The target is a DUF2199 domain-containing protein from Mucilaginibacter.

Target sequence: MGAFNILKTEIPCINCNKLFPVEIQFKFGFKRQLKYQLYEKIIRTDGEDKGKGDIGAPNLPAVNVYGIAENAVCPYCSFFNPEEFDIRVEYDVLKKVNVMKDYQRYLSGNEGNYYEI

Starting nanobody, numbered sequentially along the chain rather than by an antibody scheme: QVQLVETGGGLVQAGGSLRLSCAASGNTSGIDGMGWFRQAPGKQRELVAAIRRRGRTIYADSVKGRFTISRDNTKGSVYLQMNSLKPEDTAVYYCAAVLLTTSGTLAGYWGRGTQVTVSS

Folding the sequences together gives this model.
């Protein structure tokens, strides 16, 4: 199923250091191809829709969410940048993005979508 | 510290095939991805293909269906199989690698390049 959300942000190119835009796909919260920027709160189903596909319990204090960019190629120098990210979410707020450090943490549960810190 | 050495370049007639190899040496355990760029005289260096640690690939539109990138994880090597070569594929081909260190630092590395010449 292609249901995921998108985080729109910028990362610095490892080769030329210029910031360039990326779209990072992730599965956390209500996953209906919603588009986010940093510092926005994850939308959750409640009331009538009752969370029937929401990923992760609401308002967890801190999690890393698995993120993947479809195309992390710098538009200025064409270098292929890292495509996997740790998306830090705290109390459902998208706080920051870092290049993924520990892929193994995602393998232990939650279908690889996130892990609690 | 990684060194990249390309091999397999040469002269080939249009419609022919070549296979490029790139061997990585040094501290290769942190390689996150490897790929190929090319640069023709008077043109900008452009991405040809790349392959990630977990196998995802990228190809330039101009080479899709003709070129195949593959990786030998045990050797830290990457290969570019080039089929149906055209004169516009003539260029110096460069291997590139991305390393992610245990501290989370990213670094990019380039090889010295190998010439591919496709005659008409």
């Amino acid at each position: 199923m292609g249901a995921f959300n998108i985080l729109k942000t910028e990362i610095p190119c490892i080769n030329c250091n210029k910031l360039f835009p990326v779209e990072i796909q992730f599965k956390f919260g209500f996953k209906r191809q919603l588009k986010y920027q940093l510092y926005e709160k994850i939308i959750r189903t409640d009331g009538e829709d009752k969370g029937k596909g929401d990923i992760g319990a609401p308002n967890l204090p801190a999690v890393n969410v698995y993120g993947i960019a479809e195309n992390a190629v710098c538009p200025y120098c064409s270098f292929f940048n890292p495509e996997e990210f740790d998306i830090r979410v705290e109390y459902d707020v998208l706080k920051k993005v870092n290049v993924m450090k520990d892929y193994q943490r995602y393998l232990s549960g939650n279908e690889g979508n996130y892990y609690e810190i | 510290q990684v060194q990249l050495v390309e091999t397999g370049g040469g002269l080939v007639q249009a419609g022919g095939s070549l296979r490029l190899s790139c061997a990585a040496s040094g501290n290769t355990s942190g390689i996150d991805g490897m790929g190929w760029f090319r640069q023709a005289p008077g043109k900008q260096r452009e991405l040809v293909a790349a392959i990630r640690r977990r196998g995802r690939t990228i190809y330039a539109d101009s080479v899709k269906g003709r070129f195949t990138i593959s990786r030998d994880n045990t050797k830290g090597s990457v290969y570019l199989q080039m089929n149906s070569l055209k004169p516009e594929d003539t260029a110096v081909y460069y291997c590139a690698a991305v390393l992610l260190t245990t501290s989370g630092t990213l670094a990019g590395y380039w090889g010295r390049g190998t010439q591919v010449t496709v005659s008409s």

All structures and changes in binding described here come from computation, not measurement.

What happens when the binder takes G35->E/A97->R? G35 in CDR1 only grazes the target's F80, and A97 in CDR3 lies lightly against the target's F79 and F80.

Prediction: Computed binding drops sharply, and the mutant has no reliable pose. Long, charged side chains probably fit poorly beside these aromatic rings, though either edit could be responsible. The starting design remains the baseline.

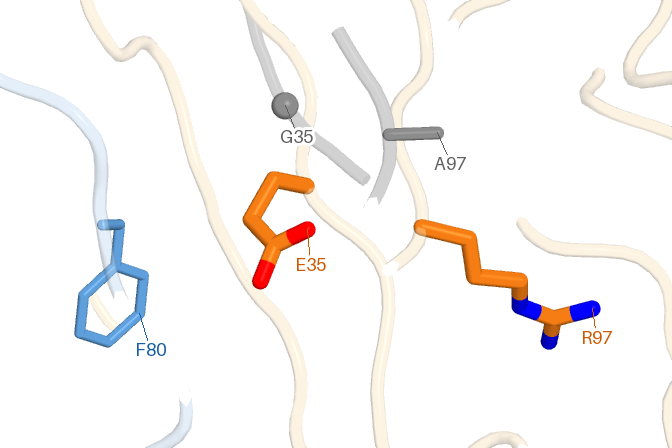
G35->E/A97->R near the target's F80, with old side chains in gray, new ones in orange and target residues in blue. Each close-up shows one of several predicted models, with close polar atoms joined by dashes; the text counts only contacts that most of the models share.

How does R54->H fare in CDR2? The binder's arginine forms a salt bridge with the target's E84 and rests against the target's Y103.

Prediction: The edit is predicted to destabilize the complex and is dropped. Histidine still meets Y103, but offers E84 only a hydrogen bond. The binder's R53 takes up a salt bridge to E84, while its R56 loses the target's I68. A shorter, mostly neutral side chain seems a poor substitute here.

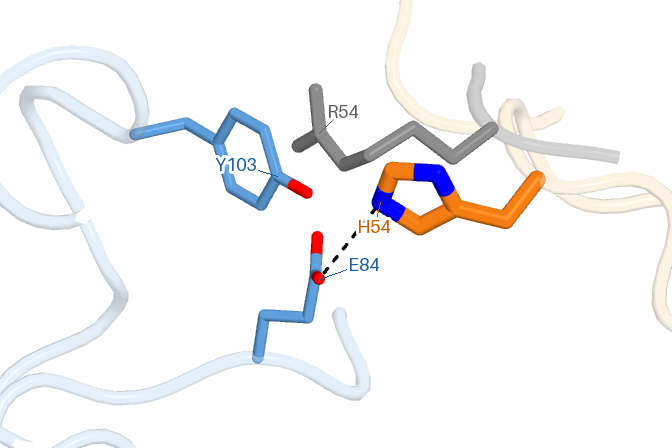
R54->H with the target's E84 and Y103.

What about R52->N, also in CDR2? The binder's R52 lies against the target's F80 and E83, makes a salt bridge with E83 and hydrogen-bonds to the backbone of the target's N81.

Prediction: Computed binding is essentially unchanged, so the baseline stays. Asparagine makes just a hydrogen bond to E83, and the binder's R56 packs less against that glutamate. R56 still has its own salt bridge to E83, which may make the charge at 52 dispensable.

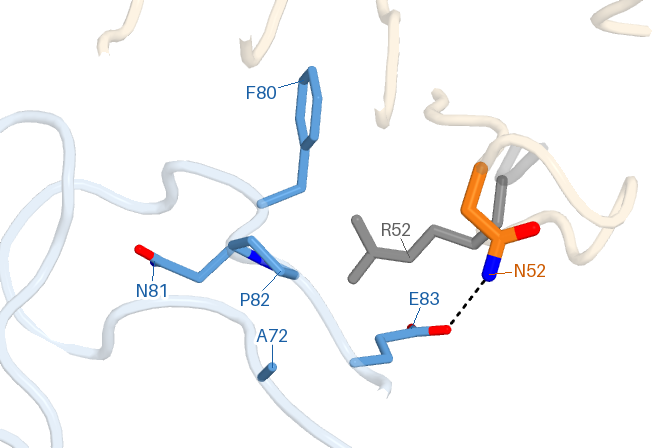
R52->N with the target's F80, N81 and E83.

What does G108->A do in CDR3? The binder's glycine makes only faint contact with the target's I14 and F79.

Prediction: Computed binding goes up, and this mutant becomes the baseline. Alanine sits against the target's N15 and F79. The binder's framework W110 also gains packing with N15, although its R56 loses the target's I68. The methyl group probably fills a small gap and may steady the loop.

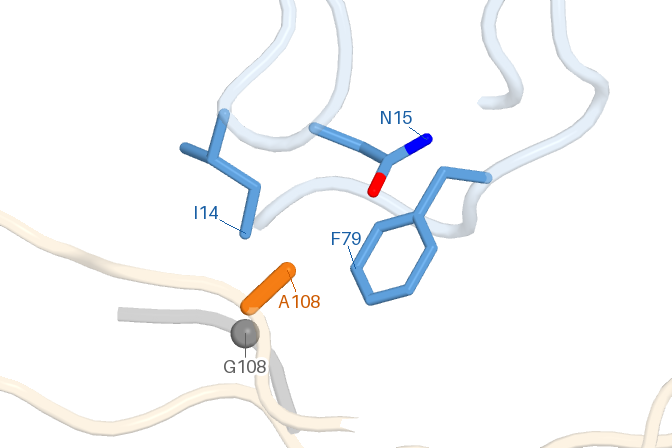
G108->A with the target's I14, N15 and F79.

Next, what is the effect of V98->A? This CDR3 valine of the binder nestles against the target's I14, F79, F80 and P82.

Prediction: There is no appreciable change in computed binding, and the edit is not kept. Alanine only brushes I14, F79 and F80. Despite its many neighbors, the valine apparently contributes little that a methyl group cannot.

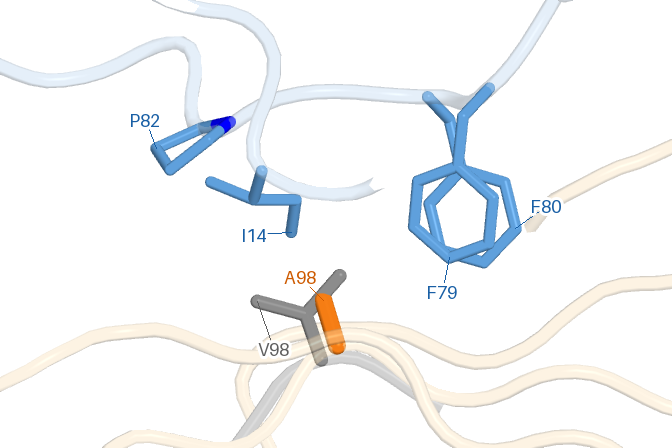
V98->A with the target's I14, F79, F80 and P82.

How does the binder respond to D32->V/I58->Q/A96->W? D32 in CDR1 skims the target's P82, I58 in CDR2 skims the target's N71 and V73, and A96 in CDR3 presses on the target's F79.

Prediction: The trio is predicted to destabilize the complex severely, leaving no trustworthy pose, and is discarded. Tryptophan may crowd F79 where alanine fitted, but its effect cannot be separated from the other two.

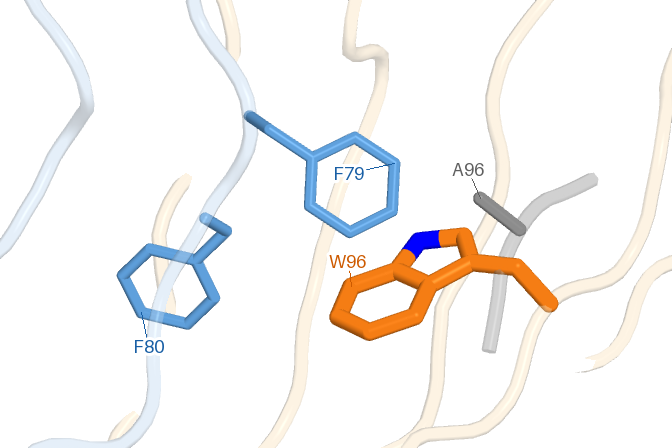
A96->W with the target's F79 and F80.

What comes of D32->G/A50->G/R54->K? The binder's D32 lightly touches the target's P82, its A50 in CDR2 rests on the target's F80, and its R54 engages the target's E84 and Y103.

Prediction: Computed binding falls steeply, with no dependable placement on the target, so the baseline holds. Two new glycines could loosen the loops, and one removes a methyl group from beside F80. Lysine keeps the charge but lacks arginine's flat tip. Any of these might contribute.

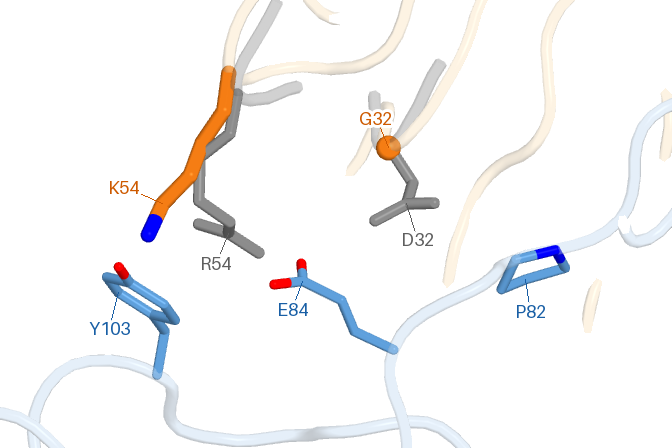
R54->K and D32->G, overlaid on the baseline's pose, with the target's P82, E84 and Y103.

What follows from A108->Y? The binder's alanine currently sits against the target's N15 and F79.

Prediction: Computed binding goes down by a wide margin, and alanine stays. Tyrosine reaches the target's I14, F79 and F80, but the binder's A96 and V98 lose their packing on F79, and its W110 loses a hydrogen bond to N15. Elsewhere, the binder's L47 meets the target's S78 and its R53 pairs with the target's E84, while its D32 comes near that same negative charge. The ring seems to win its own contacts by displacing its neighbors.

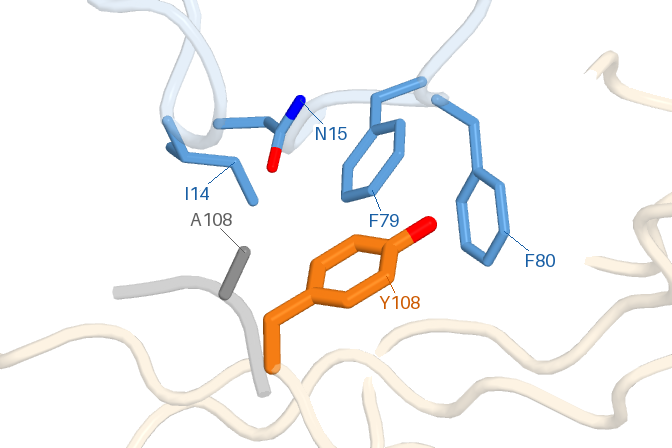
A108->Y with the target's I14, N15, F79 and F80.

How does R52->E/A97->I turn out? The binder's R52 contacts the target's F80, N81 and E83, while its A97 just brushes the target's F79.

Prediction: A large destabilization is predicted, with the binding mode left uncertain, and the pair is rejected. Losing the positive charge was tolerated with asparagine, but glutamate could actively repel E83. The bulkier isoleucine may also disturb the base of CDR3.

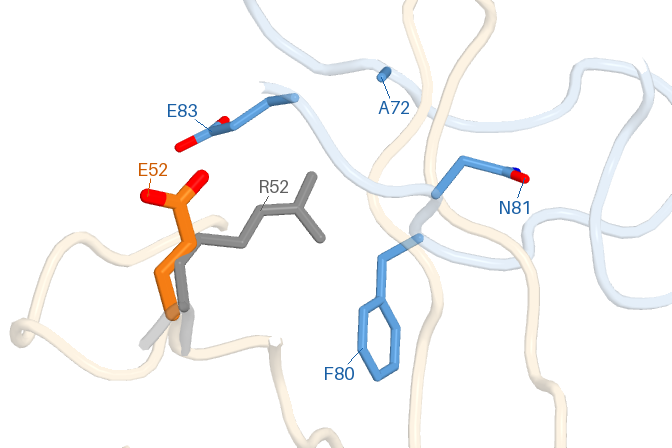
R52->E, overlaid on the baseline's pose, with the target's F80, N81 and E83.

And what of V98->W alone? The binder's valine is surrounded by the target's I14, F79, F80 and P82.

Prediction: Computed binding plunges and no convincing pose emerges, so the baseline is unchanged. Since alanine was tolerated here, the likely problem is size: even a hydrophobic site may have no room for an indole ring.

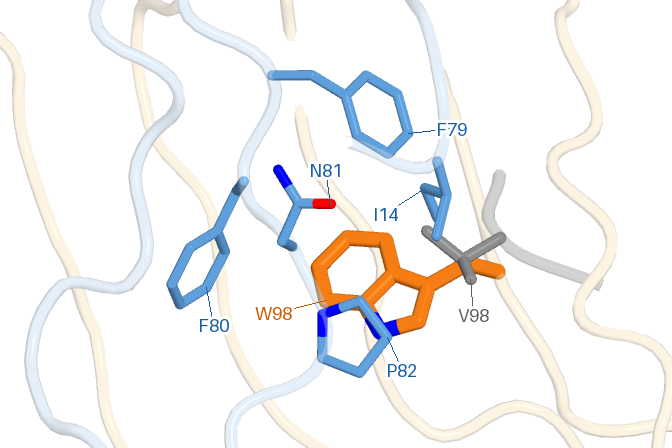
V98->W with the target's I14, F79, F80 and P82.

What results from G35->R/I58->V/A96->V? The binder's G35 grazes the target's F80, its I58 grazes the target's N71 and V73, and its A96 rests on the target's F79.

Prediction: These edits are predicted to destabilize the complex greatly and are set aside. The mutant cannot be placed with confidence. Both 35 and 96 grow beside the target's phenylalanines, so crowding is plausible, although no single edit is isolated.

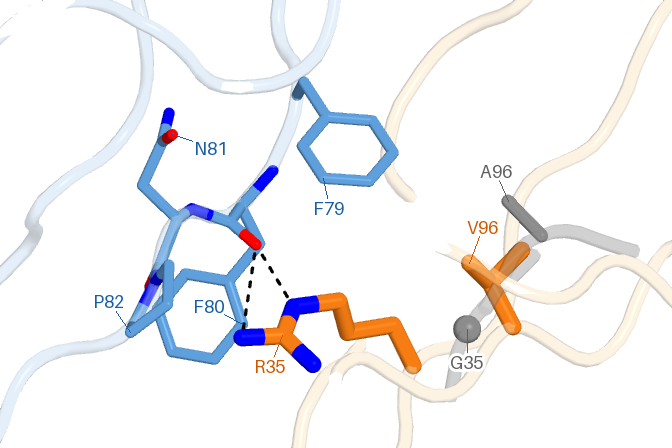
G35->R and A96->V with the target's F79 and F80.

How about R52->I/L106->K? The binder's R52 meets the target's F80, N81 and E83, and its L106 in CDR3 lies against the target's I14, P82 and V99.

Prediction: Computed binding is far lower, with no settled pose, and neither edit is kept. Isoleucine has no side-chain group for hydrogen bonding, and lysine brings a charge to a nonpolar patch. Either could explain the loss.

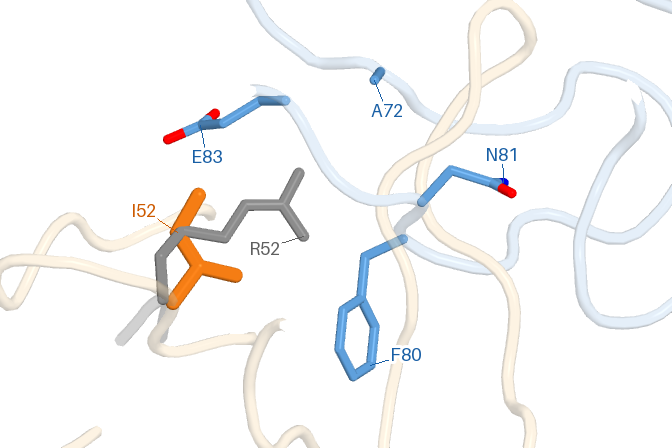
R52->I, overlaid on the baseline's pose, with the target's F80, N81 and E83.

What does L106->N/A108->G do? The binder's leucine covers the target's I14, P82 and V99, and its alanine meets the target's N15 and F79.

Prediction: Computed binding stays about level, and the baseline is retained. Asparagine only skims I14 and V99, and glycine only skims I14 and F79. Given the earlier gain from A108, the edits may offset each other, but the thinner contacts do not explain the result.

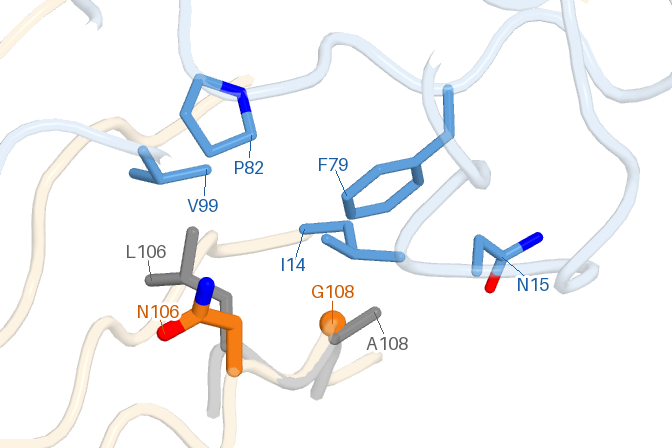
L106->N/A108->G with the target's I14, N15, F79, P82 and V99.

What happens with R52->Y/V98->A/A107->R? The binder's R52 contacts the target's F80, N81 and E83, and its V98 contacts the target's I14, F79, F80 and P82. Its A107 in CDR3 only grazes the target's I14.

Prediction: Together the edits are predicted to stabilize the complex, and all three enter the baseline. Tyrosine gives up the salt bridge but still lies against E83 and hydrogen-bonds to the N81 backbone. A98 and R107 touch the target only lightly. V98->A was neutral alone, which points toward the other edits or the combination, without singling one out.

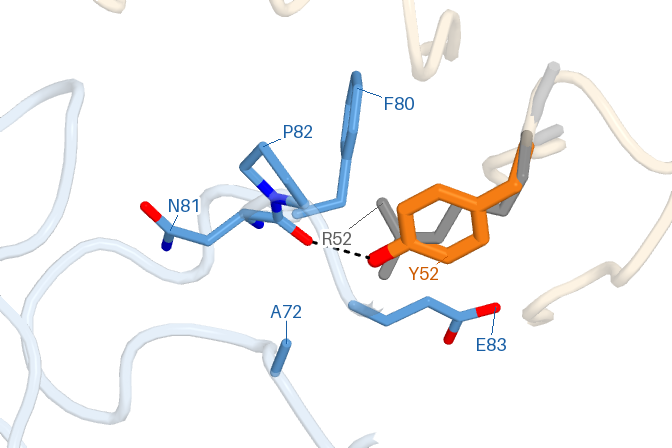
R52->Y with the target's F80, N81 and E83.

Where does G35->Y/R54->Y lead? The binder's G35 sits at the edge of the target's F80, while its R54 pairs with the target's E84 and leans on the target's Y103.

Prediction: Computed binding goes down heavily and the pose is unresolved, so the baseline stands. One tyrosine may crowd F80, and the other cannot form a salt bridge with E84. Their shares of the loss are unknown.

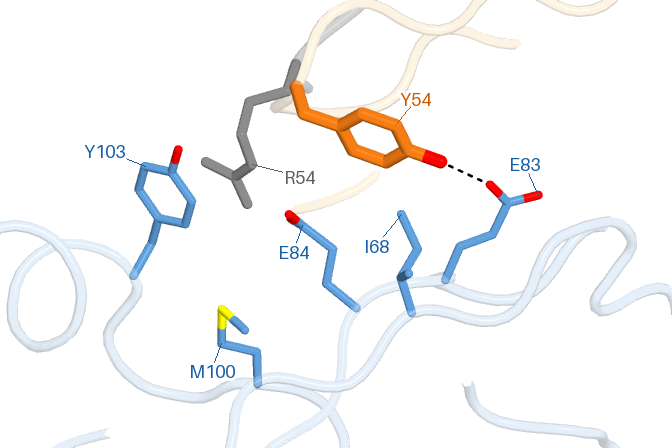
R54->Y with the target's E83, E84 and Y103.

What is the effect of T101->L? This CDR3 threonine of the binder has no consistent contact with the target.

Prediction: The complex is predicted to be about as stable as before, and threonine stays. Leucine finds no lasting partner either, so its extra hydrophobic surface presumably goes unused.

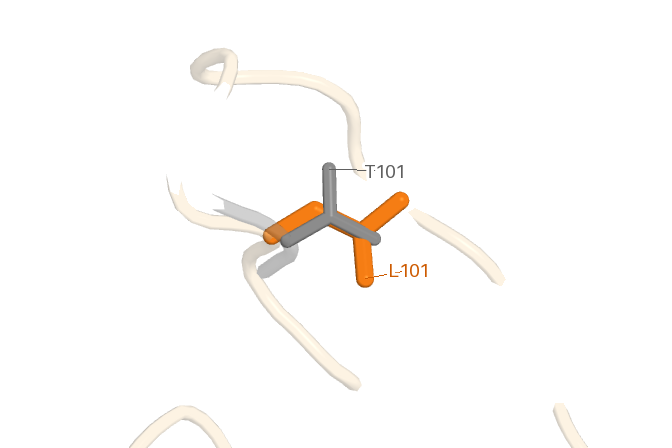
T101->L, with no target residue close enough to be drawn.

How does D32->E/G35->F/A96->V fare? The binder's D32 now rests on the target's P82, close to the like charge of the target's E84. Its G35 grazes the target's F80, and its A96 meets both F79 and F80.

Prediction: There is a major drop in computed binding, with no credible pose, and the edits are abandoned. Glutamate preserves the possible repulsion, while the other two add bulk where space appears scarce. Which matters most is unclear.

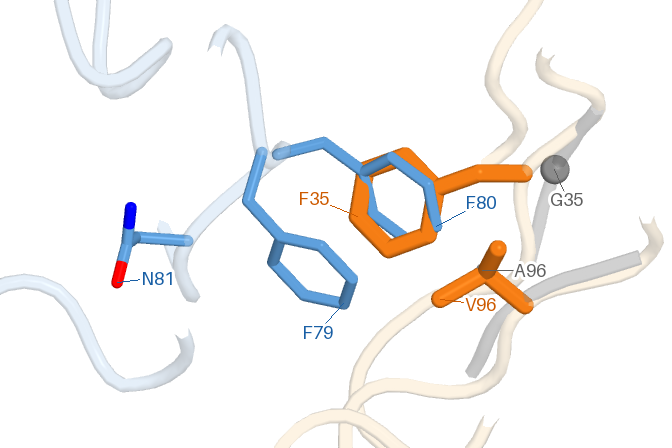
A96->V and G35->F, overlaid on the baseline's pose, with the target's F79, F80 and N81.

What comes of D32->L/L106->A? The binder's D32 lies on the target's P82 near the target's E84, and its L106 touches the target's I14 and V99.

Prediction: Computed binding rises, making this mutant the baseline. L32 keeps the contact with P82 without placing a negative charge near E84. A106 settles against I14 and P82, and the binder's Y52 gains packing on the target's F80. Relief of repulsion and a closer fit are both plausible, but neither edit was tried alone.

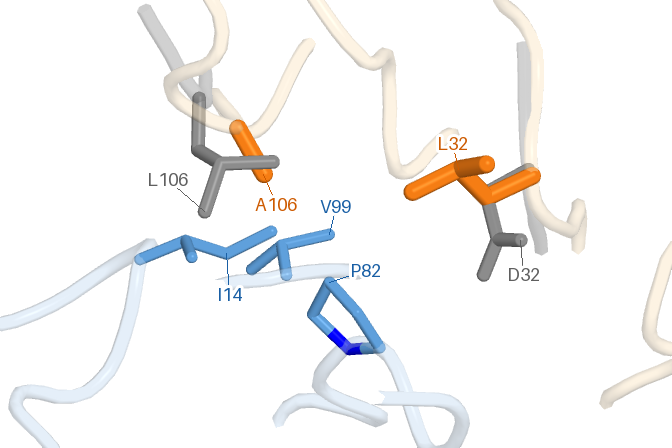
L106->A and D32->L with the target's I14, P82 and V99.

What about G35->K/R54->S? The binder's G35 still just brushes the target's F80, and its R54 still engages the target's E84 and Y103.

Prediction: The pair is predicted to destabilize the complex strongly, yields no reliable pose and is not adopted. Lysine may be too large beside F80, and serine is uncharged and probably too short to replace arginine. Either or both could be at fault.

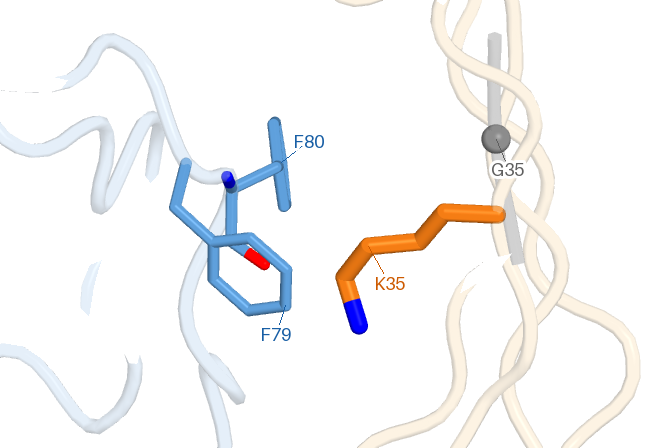
G35->K with the target's F79 and F80.

The best design overall carries D32->L/R52->Y/V98->A/L106->A/A107->R/G108->A. Its computed binding is far above that of the start, and its interface is modelled with confidence.

Final sequence: QVQLVETGGGLVQAGGSLRLSCAASGNTSGILGMGWFRQAPGKQRELVAAIYRRGRTIYADSVKGRFTISRDNTKGSVYLQMNSLKPEDTAVYYCAAALLTTSGTARAYWGRGTQVTVSS

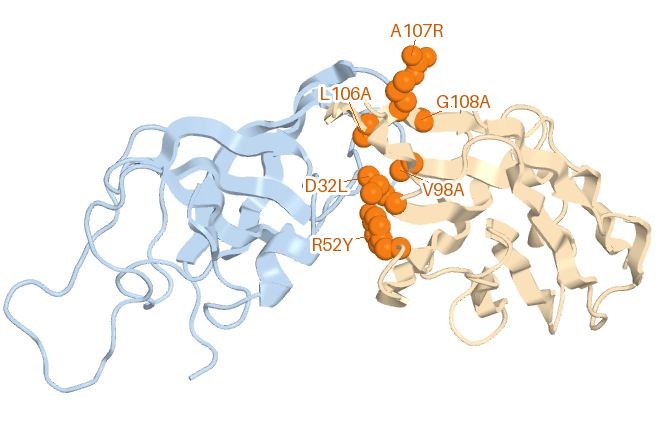
The whole final complex, with the target in pale blue, the binder in pale orange and side chains that differ from the start as orange spheres.

The predictions favor a close, uncrowded fit around the target's F79 and F80. The binder surrounds these rings with framework F37, L47 and W110, the aromatic Y52, and small side chains at A50, A96 and A108. Alanine at 108 does better than glycine and far better than tyrosine, while 98 accepts alanine or valine but not tryptophan. Every mutant that enlarges G35, A96 or A97 fares badly, though always alongside other edits, so keeping them small is the cautious choice.

Around that core, the modelled interface uses nonpolar side chains: the binder's L32 and A106 meet the target's P82, A106 also meets the target's I14, and the binder's L100 reaches the target's V99 and K101. The binder's Y52 and W110 supply hydrogen bonds to the target's N81 backbone and N15, respectively.

At the target's acidic E83 and E84, the predictions favor keeping the salt bridges from the binder's R56 and R54, while position 52 can do without a charge. They argue against bulky or charged additions beside the two phenylalanines and, more tentatively, against acidic side chains at the binder's 32 and 52.